# Tuning a nanobody against sigma-70

The target was bacterial RNA polymerase subunit sigma-70, possibly just one domain of it. The nanobody sat against a helical patch of its surface.

Target sequence: MNDALGVLIEGAKDGDAVALEAVVREVQDKVYRLAIRMLANPDDALEATQEVLITVITKLSTFEGRSSFDTWVYRVAVNYLLDEKKAQVKRACLSFEEFREDLHSDLVSDPTPSDEEGLLLSELRISCTMAMLLCLDLKHRIAYVLGDVFEFDHSEAAEILSISKVNFRQRLSRARSQVVAFTSAHCGVANENAKCSCPRRLPAALNLGRINKERLVYAQNYGASYEDVMNQARAVEKSLRALILQRSIPVLNCPEDLGVMLADIVSG

Starting nanobody: EVQLVESGGGLVQAGGSLRLSCVASGIDVRFYGLAWYRQPPGNERDWVATIDIIETDYADSVKGRFTVSRDNAKNTLYLQMNSLEPEDTATYYCWDIQHDIWGQGTLVTVSS

Folding the sequences together gives this model.
């Protein structure tokens, strides 16, 4: 936490609405990035982000600086995102068997993607990469996201989750094995011999509404192209390709400015 | 079916060294997390070390003295134990984290 953020936090604790707006804007993208990785649904991730930030605002006076502000915010976020009573959390569930069947359904034999379909291929790749994490149960999913996707120090990640470092490490190791086993068997980016490849899957994904060509969510935040990610994955051992996929997702910012809206709710 | 078989335990004098082996079948050790645990006489199992796809971790009590490695060709995990102390006396177990499968254990006795 920098000195500028510390000043904003103290102002926000004292009821300064401008400081409160600035605190919300400072952390909303961090919360959204976690929520979208846990829920794999932009609307559910936005709703979760709003609810987490309301809790951050209303509980801000309980932040005593015993940890960094970011760590404290992540604790609030994980408490929400691991609560199976939340509808968004309940919906964010998929089995590996169900996902495998979906990946293998209605694949095209001779894909001929146009240049216009480059963004659609990226959208599909990112969507599938997100959906793969839904196959992990919540405790393994959050360990994987904090440890491998966000690359948190494992002591800090364990602190966020209120578990021992040994326990966090075991959850992360189990999650790594599950992700690699599935990706290596079924994802054409990671395994050239897999039945599924993004060009072959694209028509079915569009038809089933897995992606919407009129409303691209992930590819608008474009990072590496589909072809760049394929090349990056091919440059490493098969056991590491799942990690390349998970880290190839672009920076996903919160789609709304929640600062003013949420400060008004607390003040009014 | 996943099976883990430990070997290499025995009696060793304090300050000595010993290498334990864990031969795996039914999994490829490159792609799965494996751990060493130990159970001192009359006590619960204590975590010793974990190795997985990315990295290796050690309990504070063994850092600098114990080293985990694997031989992918033999599908085998090793625990190299150096500077052994009587407190290291235990049955050592290999554990497949993903499948929750334990080996039978191998006894290490460190005499003073």
């Amino acid at each position: 936490m920098n000195d500028a953020l510390g000043v904003l936090i103290e102002g926000a604790k004292d009821g300064d609405a401008v400081a409160l707006e600035a605190v919300v804007r400072e952390v909303q993208d961090k919360v959204y990035r976690l929520a979208i990785r846990m829920l794999a649904n932009p609307d559910d991730a936005l709703e979760a982000t709003q609810e987490v930030l309301i809790t951050v605002i209303t509980k801000l006076s309980t932040f005593e600086g015993r940890s960094s502000f970011d760590t404290w915010v992540y604790r609030v976020a994980v408490n929400y995102l691991l609560d199976e009573k939340k509808a968004q959390v309940k919906r964010a569930c998929l089995s590996f068997e169900e996902f495998r069947e979906d990946l293998h359904s209605d694949l095209v034999s001779d894909p001929t993607p146009s240049d216009e379909e480059g963004l659609l291929l990226s959208e599909l790749r990112i969507s599938c990469t997100m959906a793969m994490l839904l196959c992990l149960d919540l405790k393994h999913r959050i360990a994987y996201v904090l440890g491998d996707v966000f690359e948190f120090d494992h002591s800090e990640a364990a602190e966020i989750l209120s578990i021992s470092k040994v326990n966090f490490r075991q959850r992360l190791s189990r999650a790594r094995s599950q992700v690699v086993a599935f990706t290596s068997a079924h994802c054409g980016v990671a395994n050239e011999n897999a039945k599924c490849s993004c060009p072959r899957r694209l028509p079915a994904a569009l038809n089933l509404g897995r992606i919407n060509k009129e409303r691209l969510v992930y590819a608008q935040n474009y990072g590496a192209s589909y072809e760049d990610v394929m090349n990056q994955a091919r440059a490493v051992e098969k056991s590491l390709r799942a990690l390349i996929l998970q880290r190839s997702i672009p920076v996903l910012n919160c789609p709304e400015d929640l600062g003013v809206m949420l400060a008004d709710i607390v003040s009014g | 079916e996943v099976q883990l078989v430990e070997s290499g335990g025995g009696l060793v004098q304090a300050g000595g060294s010993l290498r334990l082996s864990c031969v795996a079948s039914g999994i490829d050790v490159r792609f799965y997390g494996l751990a060493w645990y130990r159970q001192p006489p009359g006590n619960e199992r204590d975590w010793v070390a974990t190795i997985d796809i990315i990295e290796t971790d050690y309990a504070d009590s063994v850092k600098g003295r114990f080293t985990v490695s694997r031989d992918n060709a033999k599908n085998t995990l090793y625990l190299q134990m150096n500077s052994l102390e009587p407190e290291d006396t235990a049955t050592y177990y290999c554990w497949d984290i993903q499948h929750d499968i334990w080996g039978q254990g191998t006894l290490v006795t460190v005499s003073s």

All structures and binding outcomes here were computed, and none was measured in the lab. Numbering runs sequentially along each chain, without an antibody scheme.

At the start, the binder's CDR2 faced target R169, S173 and R176, CDR1 lay by S177 and S239, and CDR3 reached Q170, R174 and Q178. Each mutant was made from, and compared with, the best design so far, called the working design.

## Mutant 1: F31S and T56D

In CDR1, F31 rested on target S239 and hydrogen-bonded to S177 through the backbone, while T56 in CDR2 grazed target R169. Predicted binding was reduced, and both mutations were dropped. Neither replacement made more than light contact. Losing the interactions at position 31 may have mattered, but the two effects were not separated.

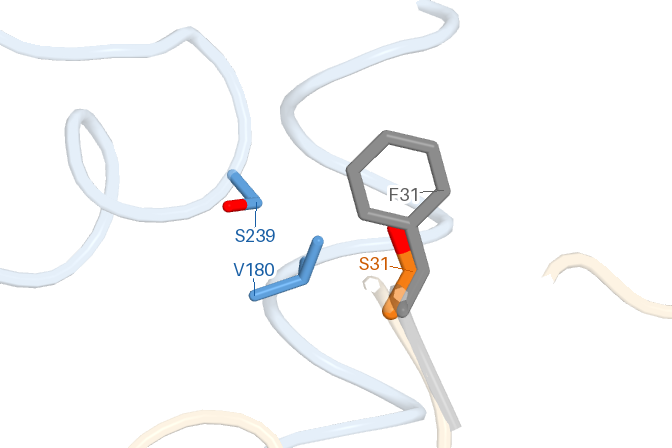
F31S near target V180 and S239, with the old side chain gray, the new one orange and target residues blue. Here and below, any dashes link polar atoms that lie close in one sampled model; the text goes by what most predictions agree on, which may be fewer bonds.

## Mutant 2: F31Q and D52N

Alongside F31, this changed D52 in CDR2, which salt-bridged target R169 and R176 and hydrogen-bonded to S173. The mutant came out far behind in the prediction and was discarded. The nanobody could not be placed reliably. Asparagine keeps aspartate's size but lacks its charge, so lost attraction to the arginines was a plausible cause.

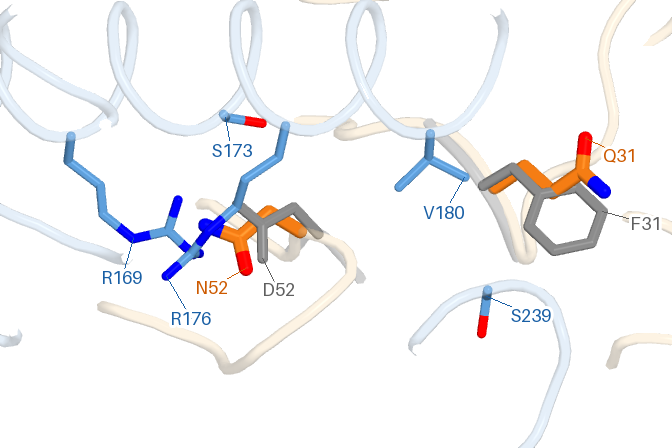
D52N and F31Q overlaid on the earlier pose, with target R169, S173, R176 and S239.

## Mutant 3: T50R and I54K

Within CDR2, T50 brushed target R169 and I54 leaned on R176. Predicted affinity decreased sharply, so the starting nanobody stayed. No dependable pose emerged, perhaps because the new positive charges repelled those arginines.

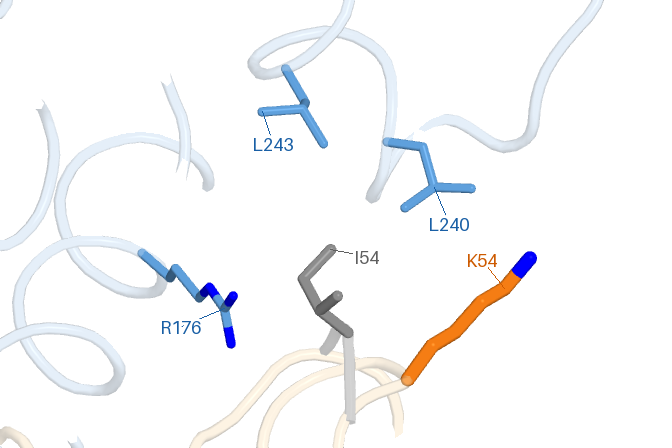
I54K overlaid on the earlier pose, with target R176, L240 and L243.

## Mutant 4: Y32N, T50I and Q98F

Y32 in CDR1 lay against target S177, T50 hardly reached R169, and Q98 in CDR3 contacted S177 and Q178. Predicted binding improved, and this became the working design.

I50 now packed against target R169 and Q170, and F98 against Q178. N32 only skimmed S177, and binder I53 lost its packing with R176 and V180. Isoleucine may have suited the carbon-rich stems of the arginine and glutamine, although no single mutation could be credited.

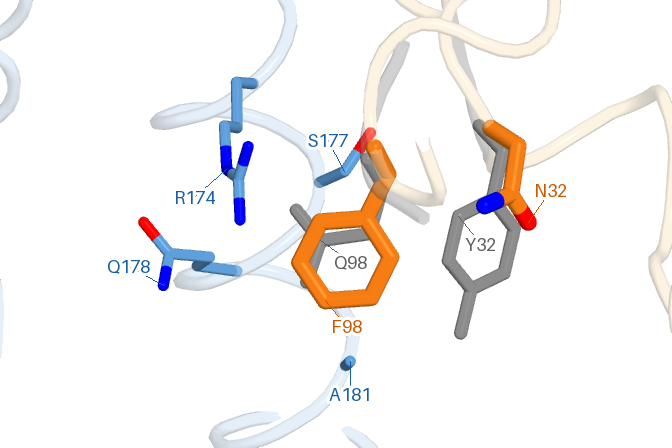
Q98F and Y32N beside target R174, S177, Q178 and A181.

## Mutant 5: F31Y, G33S and F98L

F31 touched target S239, G33 in CDR1 had a backbone hydrogen bond to S177, and F98 sat on Q178. Predicted binding was essentially unchanged, and the mutations were not kept.

Y31 had no stable contact, but S33 hydrogen-bonded to target S177 and the S173 backbone. L98 packed against S177 and made a backbone hydrogen bond with R174. Gains and losses may have cancelled.

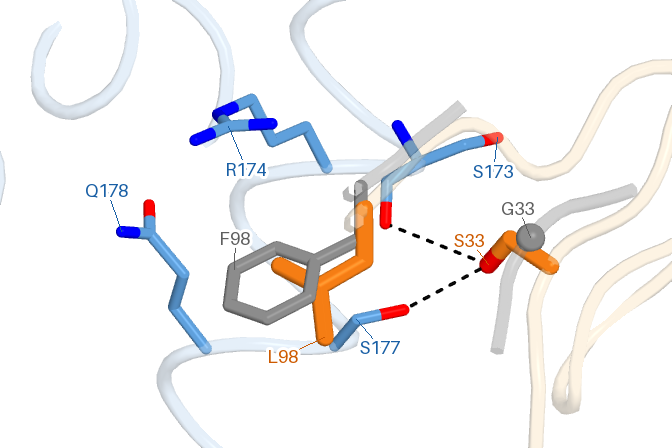
F98L and G33S with target S173, R174, S177 and Q178.

## Mutant 6: I50Q and D57Q

I50 was packed against target R169 and Q170, and D57 in CDR2 formed a salt bridge with R169. This pair was predicted to bind far worse and was rejected.

Q50 made only glancing contact, while Q57 lay against R169 without the charge pairing. Binder D52 also lost its bridge to R169, and framework W47 left target V166. A loosened network around R169 probably contributed.

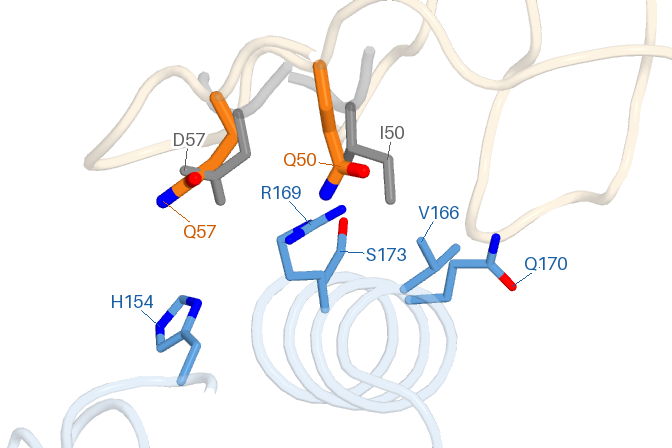
I50Q and D57Q with target V166, R169, Q170 and S173.

## Mutant 7: F31Y and E55H

F31 still touched target S239, while E55 in CDR2 had a salt bridge to R176 and a backbone hydrogen bond to R169. Predicted binding was much weaker, and the working design stood. No trustworthy pose was found. Since F31Y had appeared in mutant 5 without a net cost, removing the acid was the likelier cause.

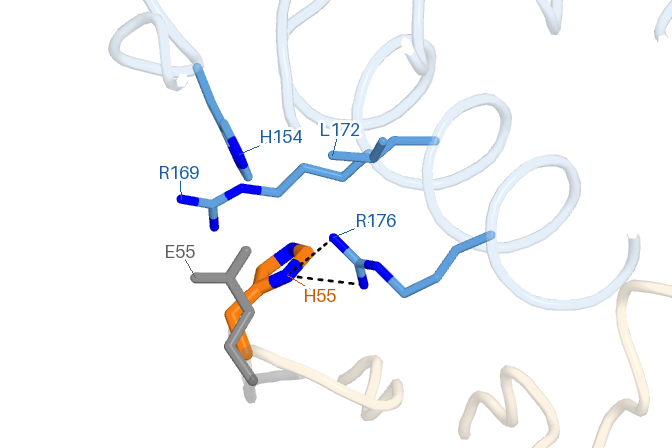
E55H among target H154, R169, L172 and R176.

## Mutant 8: F31I and F98Q

These mutations replaced the rings resting on target S239 and Q178, restoring the original glutamine at binder position 98. The mutant came out ahead in the prediction and was carried forward. I31 only grazed target S177, and Q98 packed against that same serine. The contacts did not explain the gain.

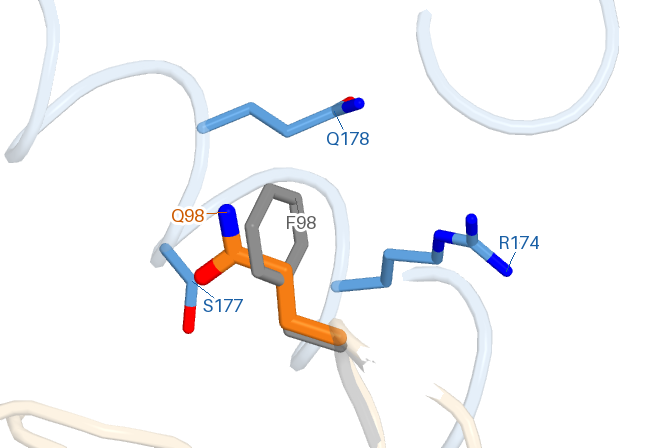
F98Q beside target R174, S177 and Q178.

## Mutant 9: I50T and D52E

I50 lay on target R169 and Q170, and D52 engaged R169, S173 and R176. Predicted affinity fell steeply, so neither mutation was retained. The pose became uncertain. The starting nanobody had docked with T50, which suggested that the longer glutamate fitted poorly despite keeping the charge, although losing isoleucine may also have hurt.

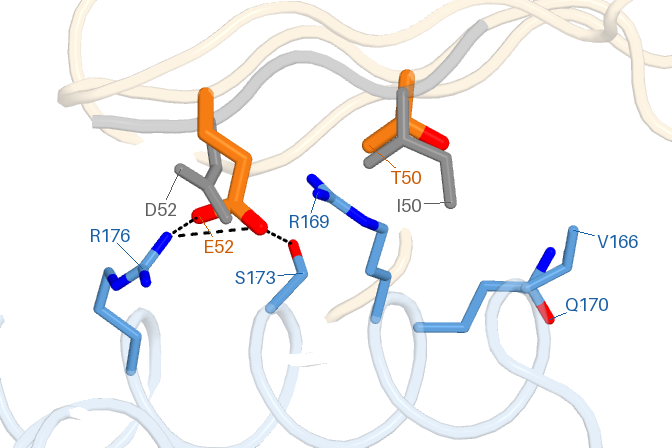
D52E and I50T with target R169, Q170, S173 and R176.

## Mutant 10: I31H and I50E

I31 had only a light touch on target S177, whereas I50 sat against R169 and Q170. Predicted binding was greatly reduced, and the mutant was set aside. It had no reliable placement. An acid near R169 might seem attractive, but it may have sacrificed nonpolar packing while crowding the binder's existing negative charges.

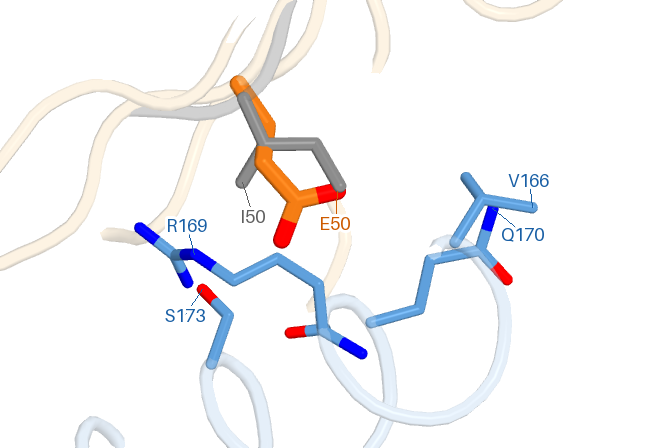
I50E overlaid on the earlier pose, with target V166, R169, Q170 and S173.

## Mutant 11: I50A and I53V

Both mutations shortened CDR2 side chains: I50 on target R169 and Q170, and I53 on S239. The result was predicted to bind much worse and was not adopted. V53 kept the S239 contact, but A50 scarcely reached R169. That pointed to lost packing at position 50, which new contacts from binder I31 and E55 apparently could not offset.

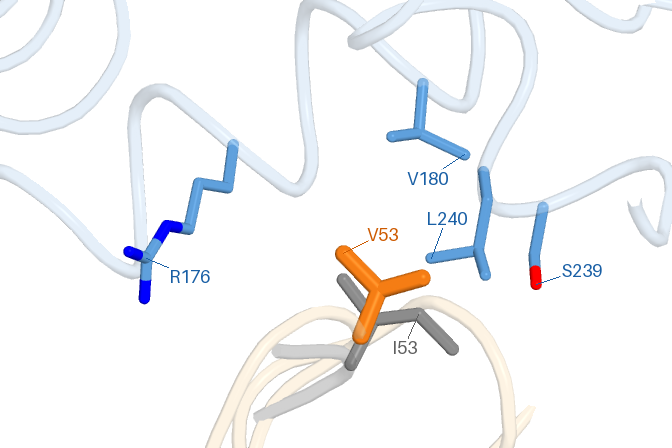
I53V near target R176, V180, S239 and L240.

## Mutant 12: N32Y, I50T and I53P

N32 skimmed target S177, I50 covered R169 and Q170, and I53 met S239. In the prediction this combination fell far behind, leaving the working design in place.

Y32 regained packing on S177, T50 contacted R169 and hydrogen-bonded to Q170, and P53 lay on V180. These reasonable-looking contacts gave no clear explanation. Less nonpolar bulk at position 50 or strain from the proline might have been responsible.

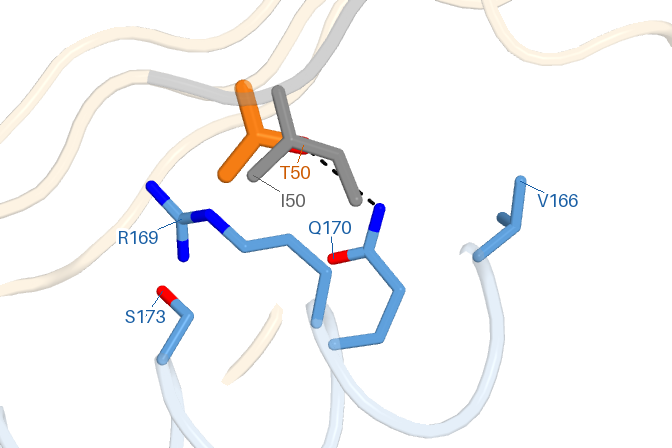
I50T with target V166, R169, Q170 and S173.

## Mutant 13: G33P and W95F

G33 had its backbone hydrogen bond to target S177, and W95 in CDR3 pressed on Q170. Predicted affinity increased, and both mutations joined the working design.

P33 traded that bond for packing against S173 and S177, while F95 only brushed Q170. Binder I97 gained contact with Q170 and D100 formed a salt bridge with R174, though Q98 lost its packing on S177. Proline may have stiffened CDR1, and the smaller ring may have let CDR3 settle differently, but neither was tested alone.

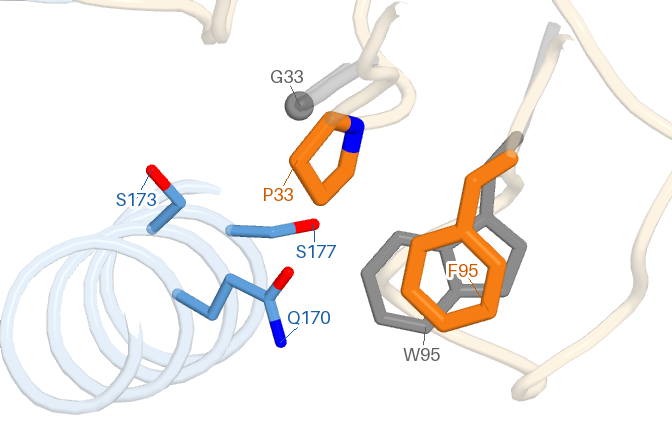
G33P and W95F with target Q170, S173 and S177.

## Mutant 14: I50P and F95L

I50 rested on target R169, and F95 lightly touched Q170. Predicted binding was far weaker, so both mutations were abandoned. No convincing pose remained. Proline at position 50 could have distorted the backbone leading into the acidic loop, with F95L possibly adding to the loss.

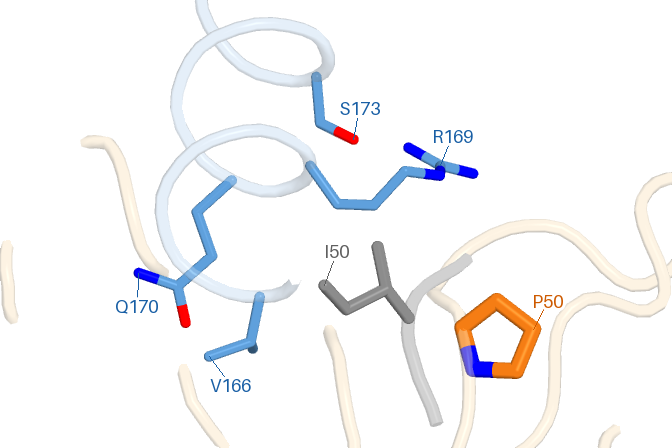
I50P overlaid on the earlier pose, with target V166, R169, Q170 and S173.

## Mutant 15: P33S and I50Y

P33 sat against target S173 and S177, and I50 against R169. The mutant was predicted to bind worse and was not kept.

The nanobody shifted, with Y50 against target H154 and R169 and S33 making little contact. Binder R30 gained a salt bridge to target E237, but Y37 lost its hydrogen bond to Q170, W47 its packing on V166, and D52 its bridge to R169. Tyrosine may have been too bulky for the earlier arrangement.

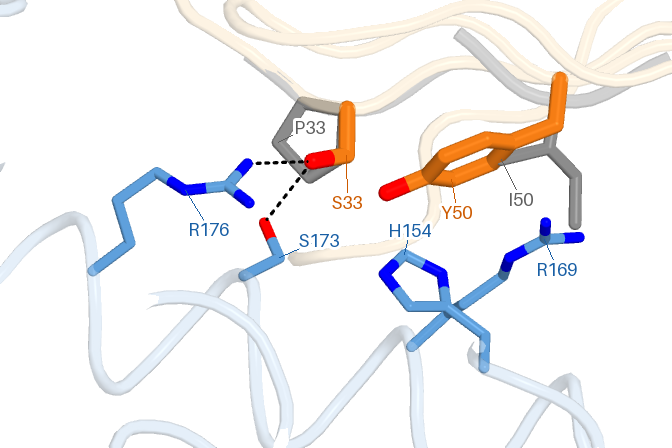
P33S and I50Y with target H154, R169, S173 and R176, the old binder overlaid on the new pose.

## The final design and what this target wants

Mutant 13 was the best overall, with a confidently modelled interface and far stronger predicted binding than the start. It carried F31I, Y32N, G33P, T50I and W95F.

Final sequence: EVQLVESGGGLVQAGGSLRLSCVASGIDVRINPLAWYRQPPGNERDWVAIIDIIETDYADSVKGRFTVSRDNAKNTLYLQMNSLEPEDTATYYCFDIQHDIWGQGTLVTVSS

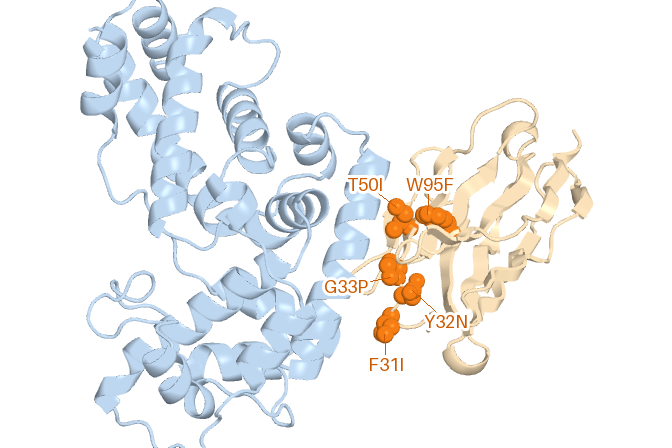
The final complex, with the target pale blue, the binder pale orange and side chains differing from the start as orange spheres.

The predictions favored acids facing the target's arginines: binder D52 between R169 and R176, E55 at R176, D57 at R169 and D100 at R174. They also favored a medium-sized nonpolar side chain at binder position 50. Every mutant that replaced I50 fell behind, though each carried other mutations too.

Around that core, the favored design packed P33 against target S173 and S177, I53 against V180 and S239, I54 against R176 and I97 against Q170. Framework Y37 and W47 held target Q170 and V166, and Q98 hydrogen-bonded to S177. Aromatic rings were not required at binder positions 31, 32 or 98.

The predictions argued against neutralizing the CDR2 acids, lengthening D52, adding positive charge nearby, or making position 50 tiny, polar, bulky or proline.